Q: What surface does this 68-residue minibinder cover on its target, a phage tail terminator family protein from Aerococcus?

Target: MDLTLSIINELASLFPDNTFYQEQMEQGFSEPCFYVYPISATQDPLLTTRNYRKRLYCATWFPDTSLDTTMEQLETMSDRLMNEFKFLHDDKLHILSKDLKVQDGVIVMTFSIRYVIKEVPDESTKMQDLTEKGELKNG

Starting binder: NPPPMRFPKSIRVEKLTPAEADGDKKYVVIMTMVDEYGDESDDLLYVPERIAKKFETAWNALKDMLGQ

Folding the sequences together gives this model.
């Protein structure tokens, strides 16, 4: 699961006039743009074979400073992020715990995504050992 | 297996020499990333001065938002 790509795809569907960056800027810096990166990942047990994963992300938004409307852009984008960026349609996951700050002419937004994963025991190793040893099953 | 996920540890900015600069991109933002195994690597973003300052301020704002 590539959540960073899913986040970028969702933001791009909402704000198609933006450039999106997640790593080194090989094509240079273009405004308006989002810069998206993970902050942390945690996991808590839910059931014997199931775990909750939580990923915390940052999206920084740079307005188009070639326009004489930076304050209006910041207000408008802040409202749209809070009202419209709520769901990753590609993954069917909710955007949780959104926090947004405007600082020095940019938006800094943090948010989290939680999902359940199922751990699968390493049965392939056991089945491989059984096959090689003519029906021996370890486990 | 996919490559390990990396997380930013720190950001710093450095002014490029005239020989290193590319037009108005006279600064580099250096993001030190750390993966889940503790291995560090740097991501470099070549930007104008005003953008470099905004990355520094955004990083400080992020740390405040996280209580760090």
């Amino acid at each position: 699961m590539d959540l960073t790509l899913s986040i970028i795809n969702e933001l791009a569907s909402l704000f198609p006039d933006n450039t999106f960056y997640q790593e080194q800027m090989e094509q240079g810096f273009s405004e308006p743009c989002f810069y998206v990166y993970p902050i942390s990942a945690t996991q808590d047990p839910l059931l014997t074979t199931r775990n909750y994963r939580k990923r915390l992300y940052c999206a920084t938004w740079f307005p188009d400073t070639s326009l004489d409307t930076t304050m209006e852009q910041l207000e408008t984008m802040s409202d749209r992020l809070m009202n419209e960026f709520k769901f990753l349609h590609d993954d069917k996951l909710h955007i949780l715990s959104k926090d947004l700050k405007v600082q020095d002419g940019v938006i800094v937004m943090t948010f989290s995504i939680r999902y359940v994963i199922k751990e699968v025991p390493d049965e392939s190793t056991k089945m491989q050992d059984l096959t090689e040893k003519g029906e021996l099953k370890n486990g | 297996n996919p490559p390990p996920m990396r997380f930013p540890k720190s950001i710093r900015v450095e002014k490029l020499t005239p020989a290193e600069a590319d037009g108005d991109k006279k600064y580099v933002v250096i993001m030190t990333m750390v993966d889940e195994y503790g291995d560090e690597s740097d991501d470099l973003l070549y930007v104008p001065e005003r953008i470099a300052k905004k990355f520094e301020t955004a990083w400080n704002a992020l740390k405040d938002m996280l209580g760090q």

A: It covers a sheet face bearing the target's Y35, Y37, I39 and F62, plus nearby loops, using a helix, three strands and its N-terminal loop. All structures and binding effects here are computed predictions, not laboratory measurements.

Q: Taking that binder as the current lead, will the target be bound less tightly after L62G?

A: Yes, less tightly, by prediction. L62 on the binder's helix rests against the target's Y37, I39 and C58. Glycine only grazes target V108, probably leaving a hydrophobic gap and a less stable helix.

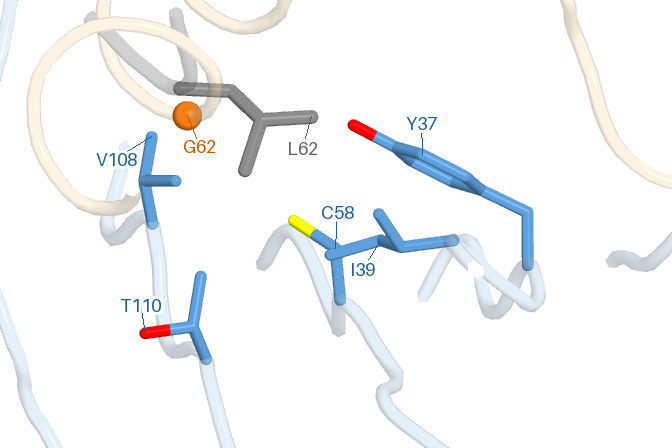
L62G near target Y37, I39 and C58, with the old side chain gray, the new orange and target residues blue. Only one of the repeated predictions is pictured each time, with dashes for its possible hydrogen bonds; the text follows the consensus of the predictions, so the two can differ.

Q: How does the F7L/F55A variant bind compared with the current lead?

A: More weakly, as modelled. F7 in the binder's first strand lies along target P38 through A41, whereas leucine just brushes I39. On the helix, A55 keeps target F62 but loses M25 and Y35, and the pose shifts. Losing either ring could be responsible.

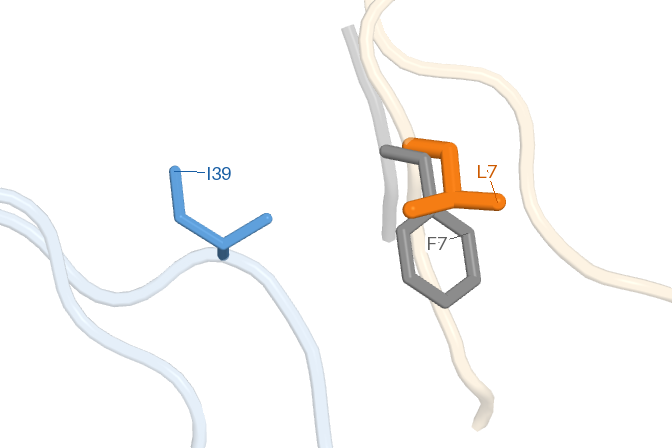
F7L beside target I39, with the old binder laid onto the new pose.

Q: Is V47L/F55P better, worse or the same?

A: Far worse in the prediction, with no reliable placement of the binder. V47 in the third strand hardly reaches target F29, while F55 meets target M25, Y35 and F62. Proline removes that ring and may distort the helix, though its effect isn't isolated.

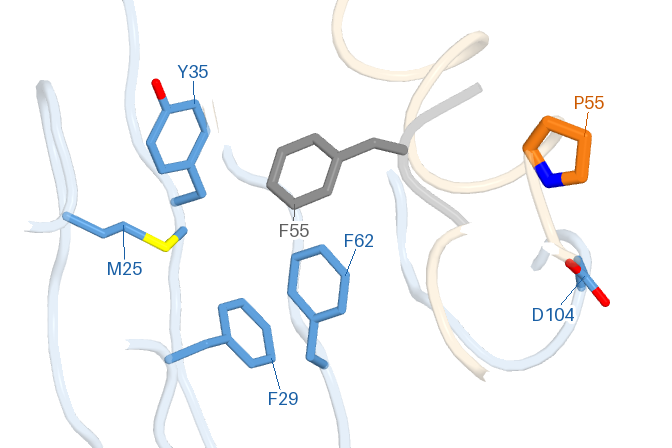
F55P laid onto the earlier pose, near target M25, Y35 and F62.

Q: Will M31I/A61T let the binder engage the target more strongly?

A: Yes, more strongly, the model predicts, and this becomes the current lead. I31 in the second strand keeps methionine's contact with target Y35. On the helix, A61 touches only target Q103, while threonine also reaches K101 and V108. That fuller packing may help, but either substitution could contribute.

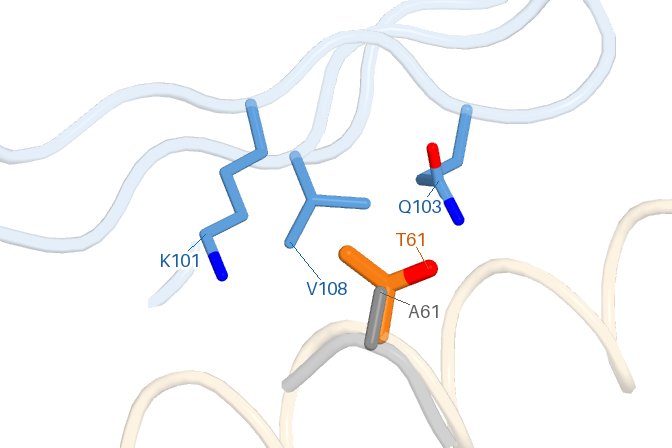
A61T with target K101, Q103 and V108.

Q: Does A58K/L62V raise binding?

A: It doesn't; predicted binding falls sharply, and no trustworthy pose emerges. Binder A58 sits against target T60, where a long, charged lysine may not fit. Valine also shortens the side chain facing target Y37, I39 and C58, so both helix substitutions are suspects.

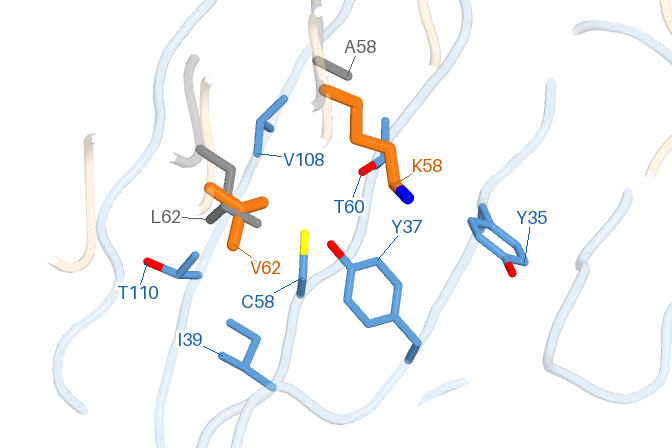
A58K and L62V near target Y37, I39, C58 and T60.

Q: Is the T57V variant a stronger binder than the current lead?

A: No, it is predicted to be equivalent, so T57 stays. Both similarly shaped side chains lean from the helix onto target Q103 and D104, suggesting that the hydroxyl adds little.

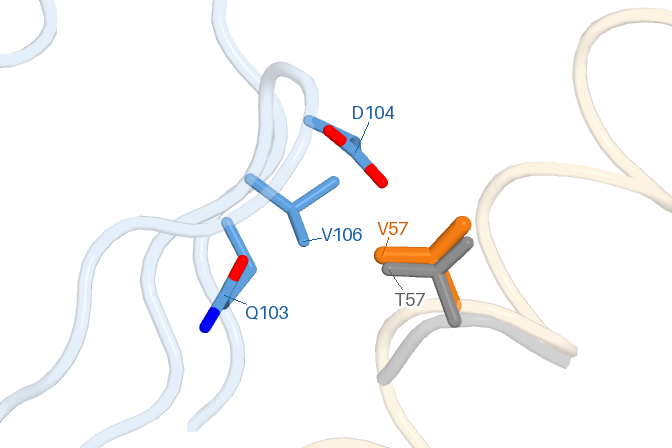
T57V beside target Q103 and D104.

Q: Will I51D loosen the hold on the target?

A: Yes, the computed hold is looser. I51 on the helix contacts target F29 and E31. Aspartate still meets F29 but brings a negative charge close to E31. Losing nonpolar surface against the ring probably hurts, and repulsion may add to it.

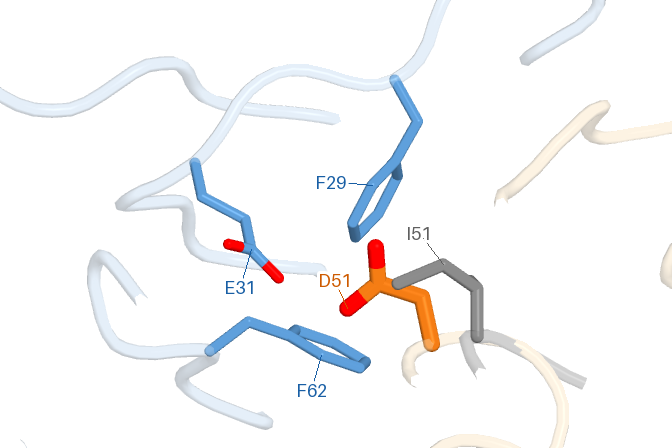
I51D with target F29, E31 and F62.

Q: Describe how K54A/T61K binds relative to the current lead.

A: Far more weakly, by prediction, and the model cannot settle on a pose. Alanine removes the helix lysine that pairs with target E31 and lies on F62 and V106. T61K puts a long, positive side chain near target K101. Either could explain the loss.

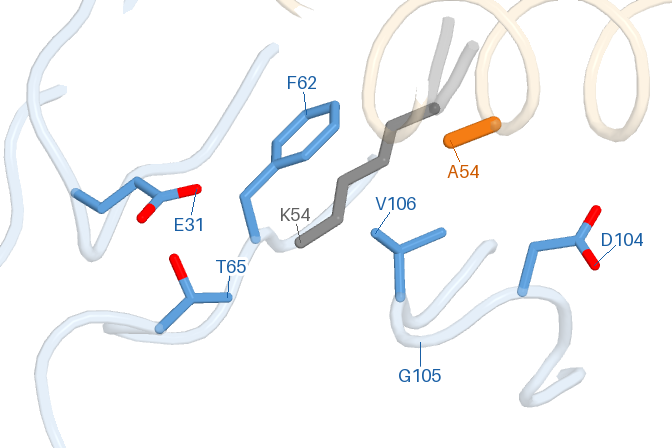
K54A near target E31, F62 and V106.

Q: Is M5Q better, worse or the same for binding?

A: The same, as computed, and M5 is retained. This loop methionine lies against target P38 and R55. Glutamine keeps P38 and hydrogen-bonds to target D2 and R55, apparently an even trade of packing for polar contacts.

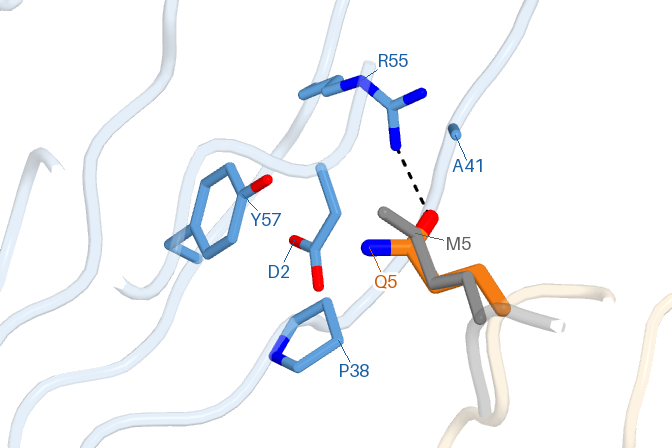
M5Q with target D2, P38 and R55.

Q: Will R6S/K54R engage the target more strongly?

A: No, less strongly, in the model. The binder's loop R6 and helix K54 form salt bridges with target E23 and E31, respectively. Both bridges disappear, although R54 still covers target F62 and V106. Binder F7 also loses target A41, so the cause can't be narrowed down.

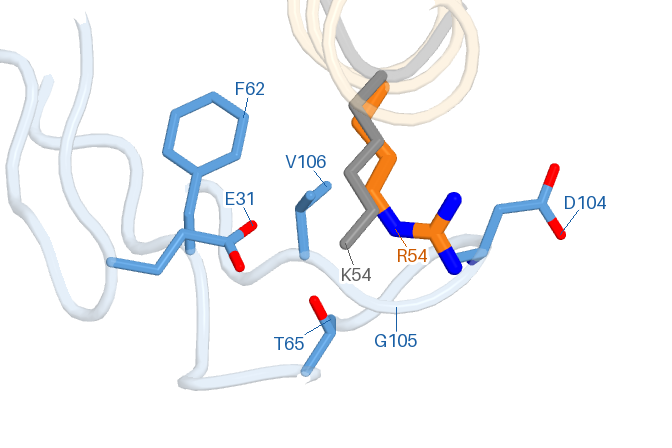
K54R near target E31, F62 and V106.

Q: Say whether D43Y raises binding.

A: It does, by prediction, and Y43 joins the current lead. Aspartate in the third strand touches target Q24; tyrosine lies against both E23 and Q24. Replacing a negative charge with a broad ring plausibly suits this acidic spot. Elsewhere, binder M5 gains target D2 and A41, and binder L45 gains target F29.

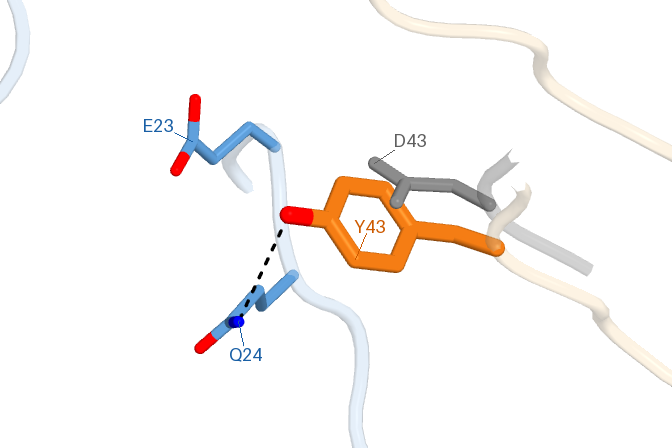
D43Y beside target E23 and Q24.

Q: Will the target be held less tightly after F7L/L62F?

A: Yes, far less tightly, as predicted, with no dependable pose. Leucine removes the ring spanning target P38 through A41, while phenylalanine may crowd the space by target Y37 and C58. F7L again has a partner, so its own cost is unknown.

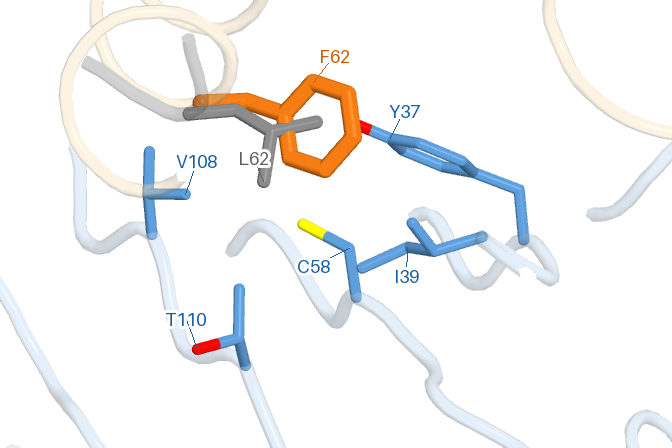
L62F near target Y37, I39 and C58.

Q: How does I51H compare with the current lead?

A: Its modelled binding is far weaker. Isoleucine contacts target F29; histidine adds Y35 and F62, with hydrogen bonds to target E31 and Y35. However, the pose shifts, and binder M5 loses target D2, P38 and R55. Accommodating a polar ring here may compromise the wider fit.

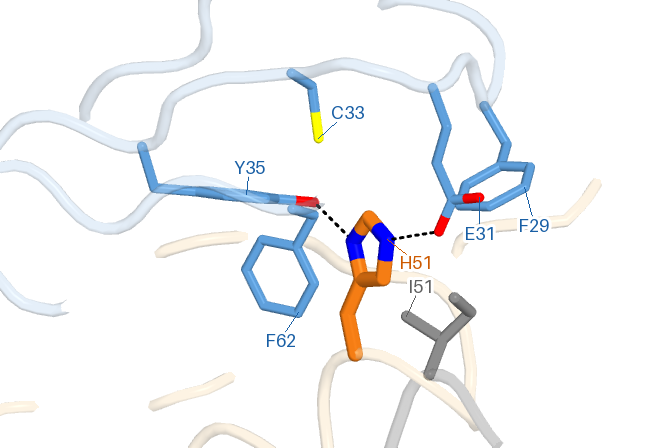
I51H among target F29, E31, Y35 and F62.

Q: Is the I51K/L66I variant better, worse or the same?

A: Far worse, by prediction. K51 still meets target F29 but forms no salt bridge with E31. Farther along the helix, I66 settles against target I39, which leucine only skims. Binder M5 and F7 lose target A41, and binder L45 loses F29. Another polar residue at 51 is a plausible cause, though L66I can't be excluded.

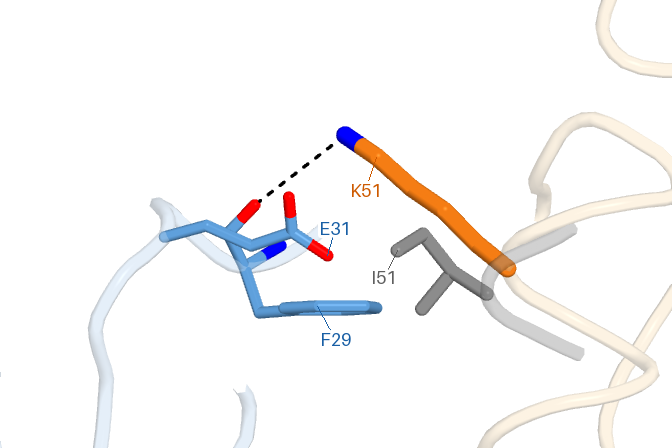
I51K beside target F29 and E31.

Q: Will P8L make the binder engage more strongly?

A: Yes, more strongly, as computed, and the current lead takes it on. Proline in the first strand touches target Y37. Leucine adds I39 and a backbone hydrogen bond with target P38, probably because it has the amide hydrogen that proline lacks. Binder I11 and I31 also gain target Y37, although some contacts elsewhere go, including binder L45 with target M25.

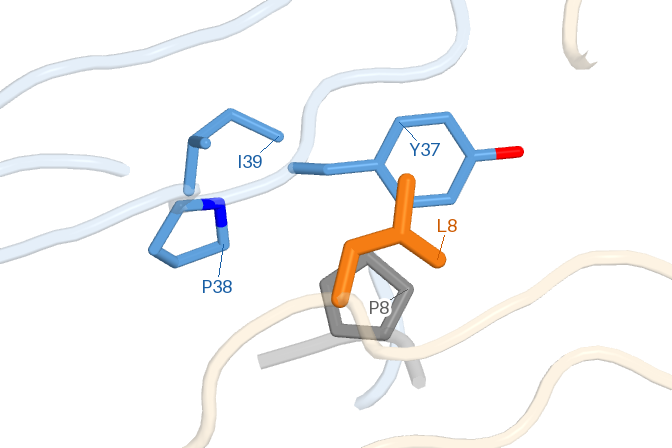
P8L with target Y37, P38 and I39.

Q: Does K54L raise binding?

A: It doesn't; predicted binding is flat, and K54 stays. In this lead the lysine rests on target F62 and V106 without its earlier salt bridge. Leucine keeps F62, suggesting that nonpolar contact suffices here.

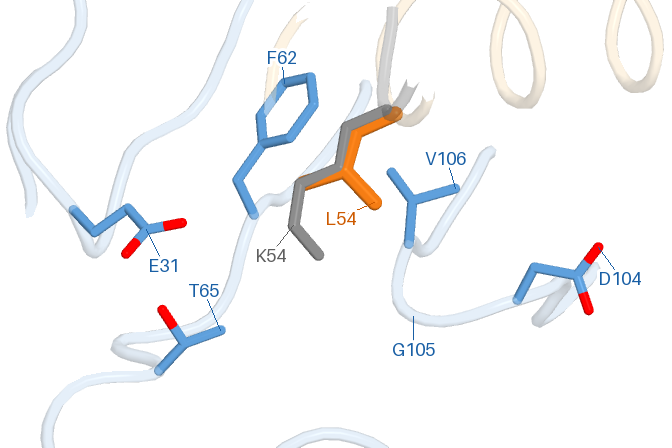
K54L near target F62 and V106.

Q: Is R6K/F7Y stronger than the current lead?

A: No, equivalent in the model, so neither is kept. K6 gives up arginine's salt bridge with target E23. Y7 preserves the ring's contacts along target P38 through A41 and adds a hydrogen bond to target R55. The substitutions may each be neutral, or may cancel.

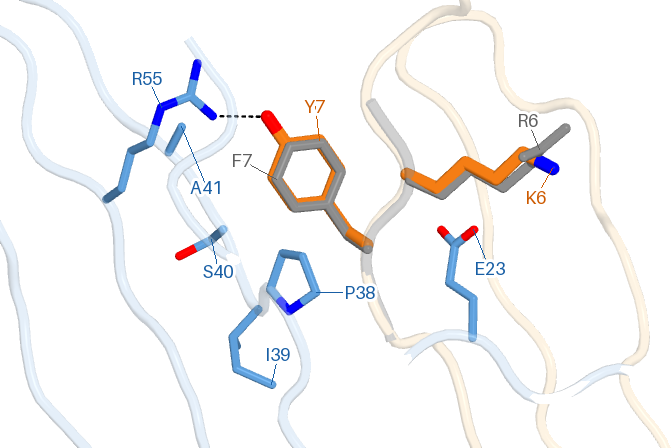
R6K and F7Y near target E23, P38, I39 and R55.

Q: Will binding be less tight after A58V?

A: No, it is expected to be equally tight, and A58 remains. Both helix residues touch target T60, so there seems to be room for a little more bulk. Elsewhere, binder T57 gains target D104, while binder Y43 loses a hydrogen bond to target E23.

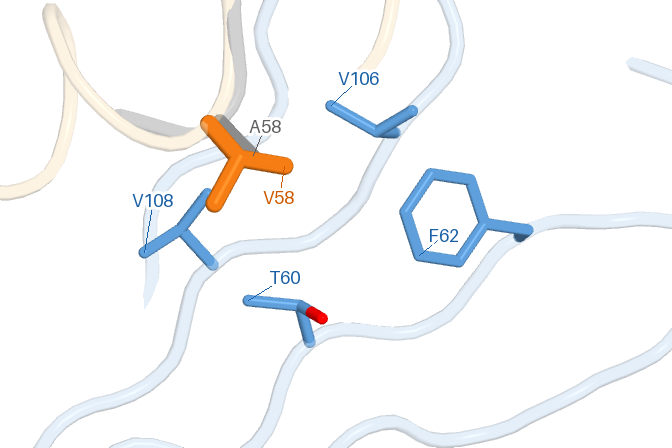
A58V with target T60, F62, V106 and V108.

Q: Describe how L62D binds compared with the current lead.

A: Far more weakly, by prediction, with no convincing placement. In this lead, binder L62 nestles against target C58 and V108. Aspartate would probably bury an unpaired charge on that nonpolar patch.

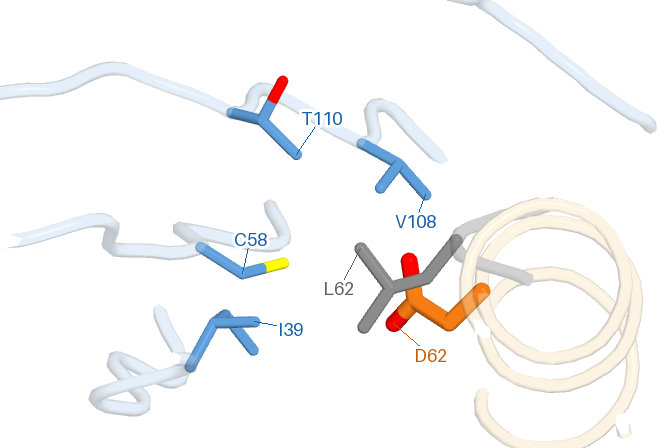
L62D laid onto the earlier pose, near target I39, C58 and V108.

Q: Which design comes out best overall?

A: The one carrying P8L/M31I/D43Y/A61T, predicted to bind far better than the start, with a confidently modelled interface.

Its sequence: NPPPMRFLKSIRVEKLTPAEADGDKKYVVIITMVDEYGDESDYLLYVPERIAKKFETAWNTLKDMLGQ

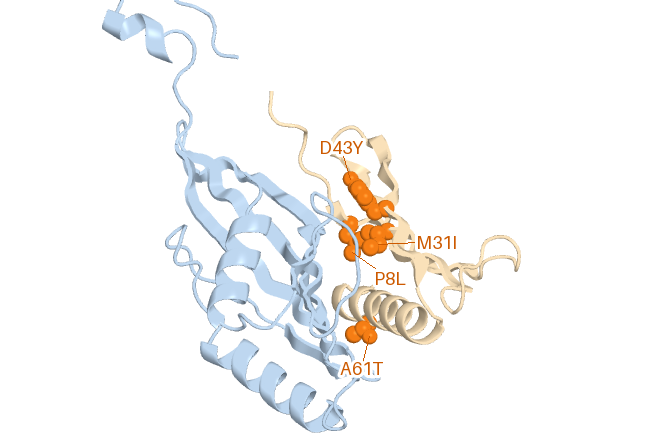
The final complex, target pale blue and binder pale orange, with side chains that differ from the start as orange spheres.

Q: What does this target want from a binder?

A: The predictions favor nonpolar cover across its sheet. In the binder's strands, that means an aromatic ring at 7 along target P38 through A41, leucine at 8 with its backbone free to pair with target P38, and tyrosine rather than aspartate at 43 beside target E23. Isoleucine at 31 and threonine at helix position 61 are favored as a pair.

Elsewhere on the helix, they favor isoleucine at 51 against target F29, leucine at 62 against target C58 and V108, and probably phenylalanine at 55 among the target's aromatic rings. Binder positions 5, 54, 57 and 58 tolerate modest changes.

They argue against polar or charged residues at 51, and against glycine or aspartate at 62. On the weaker evidence of paired substitutions, they also discourage leucine at 7, alanine or proline at 55, lysine at 58 or 61, and valine or phenylalanine at 62.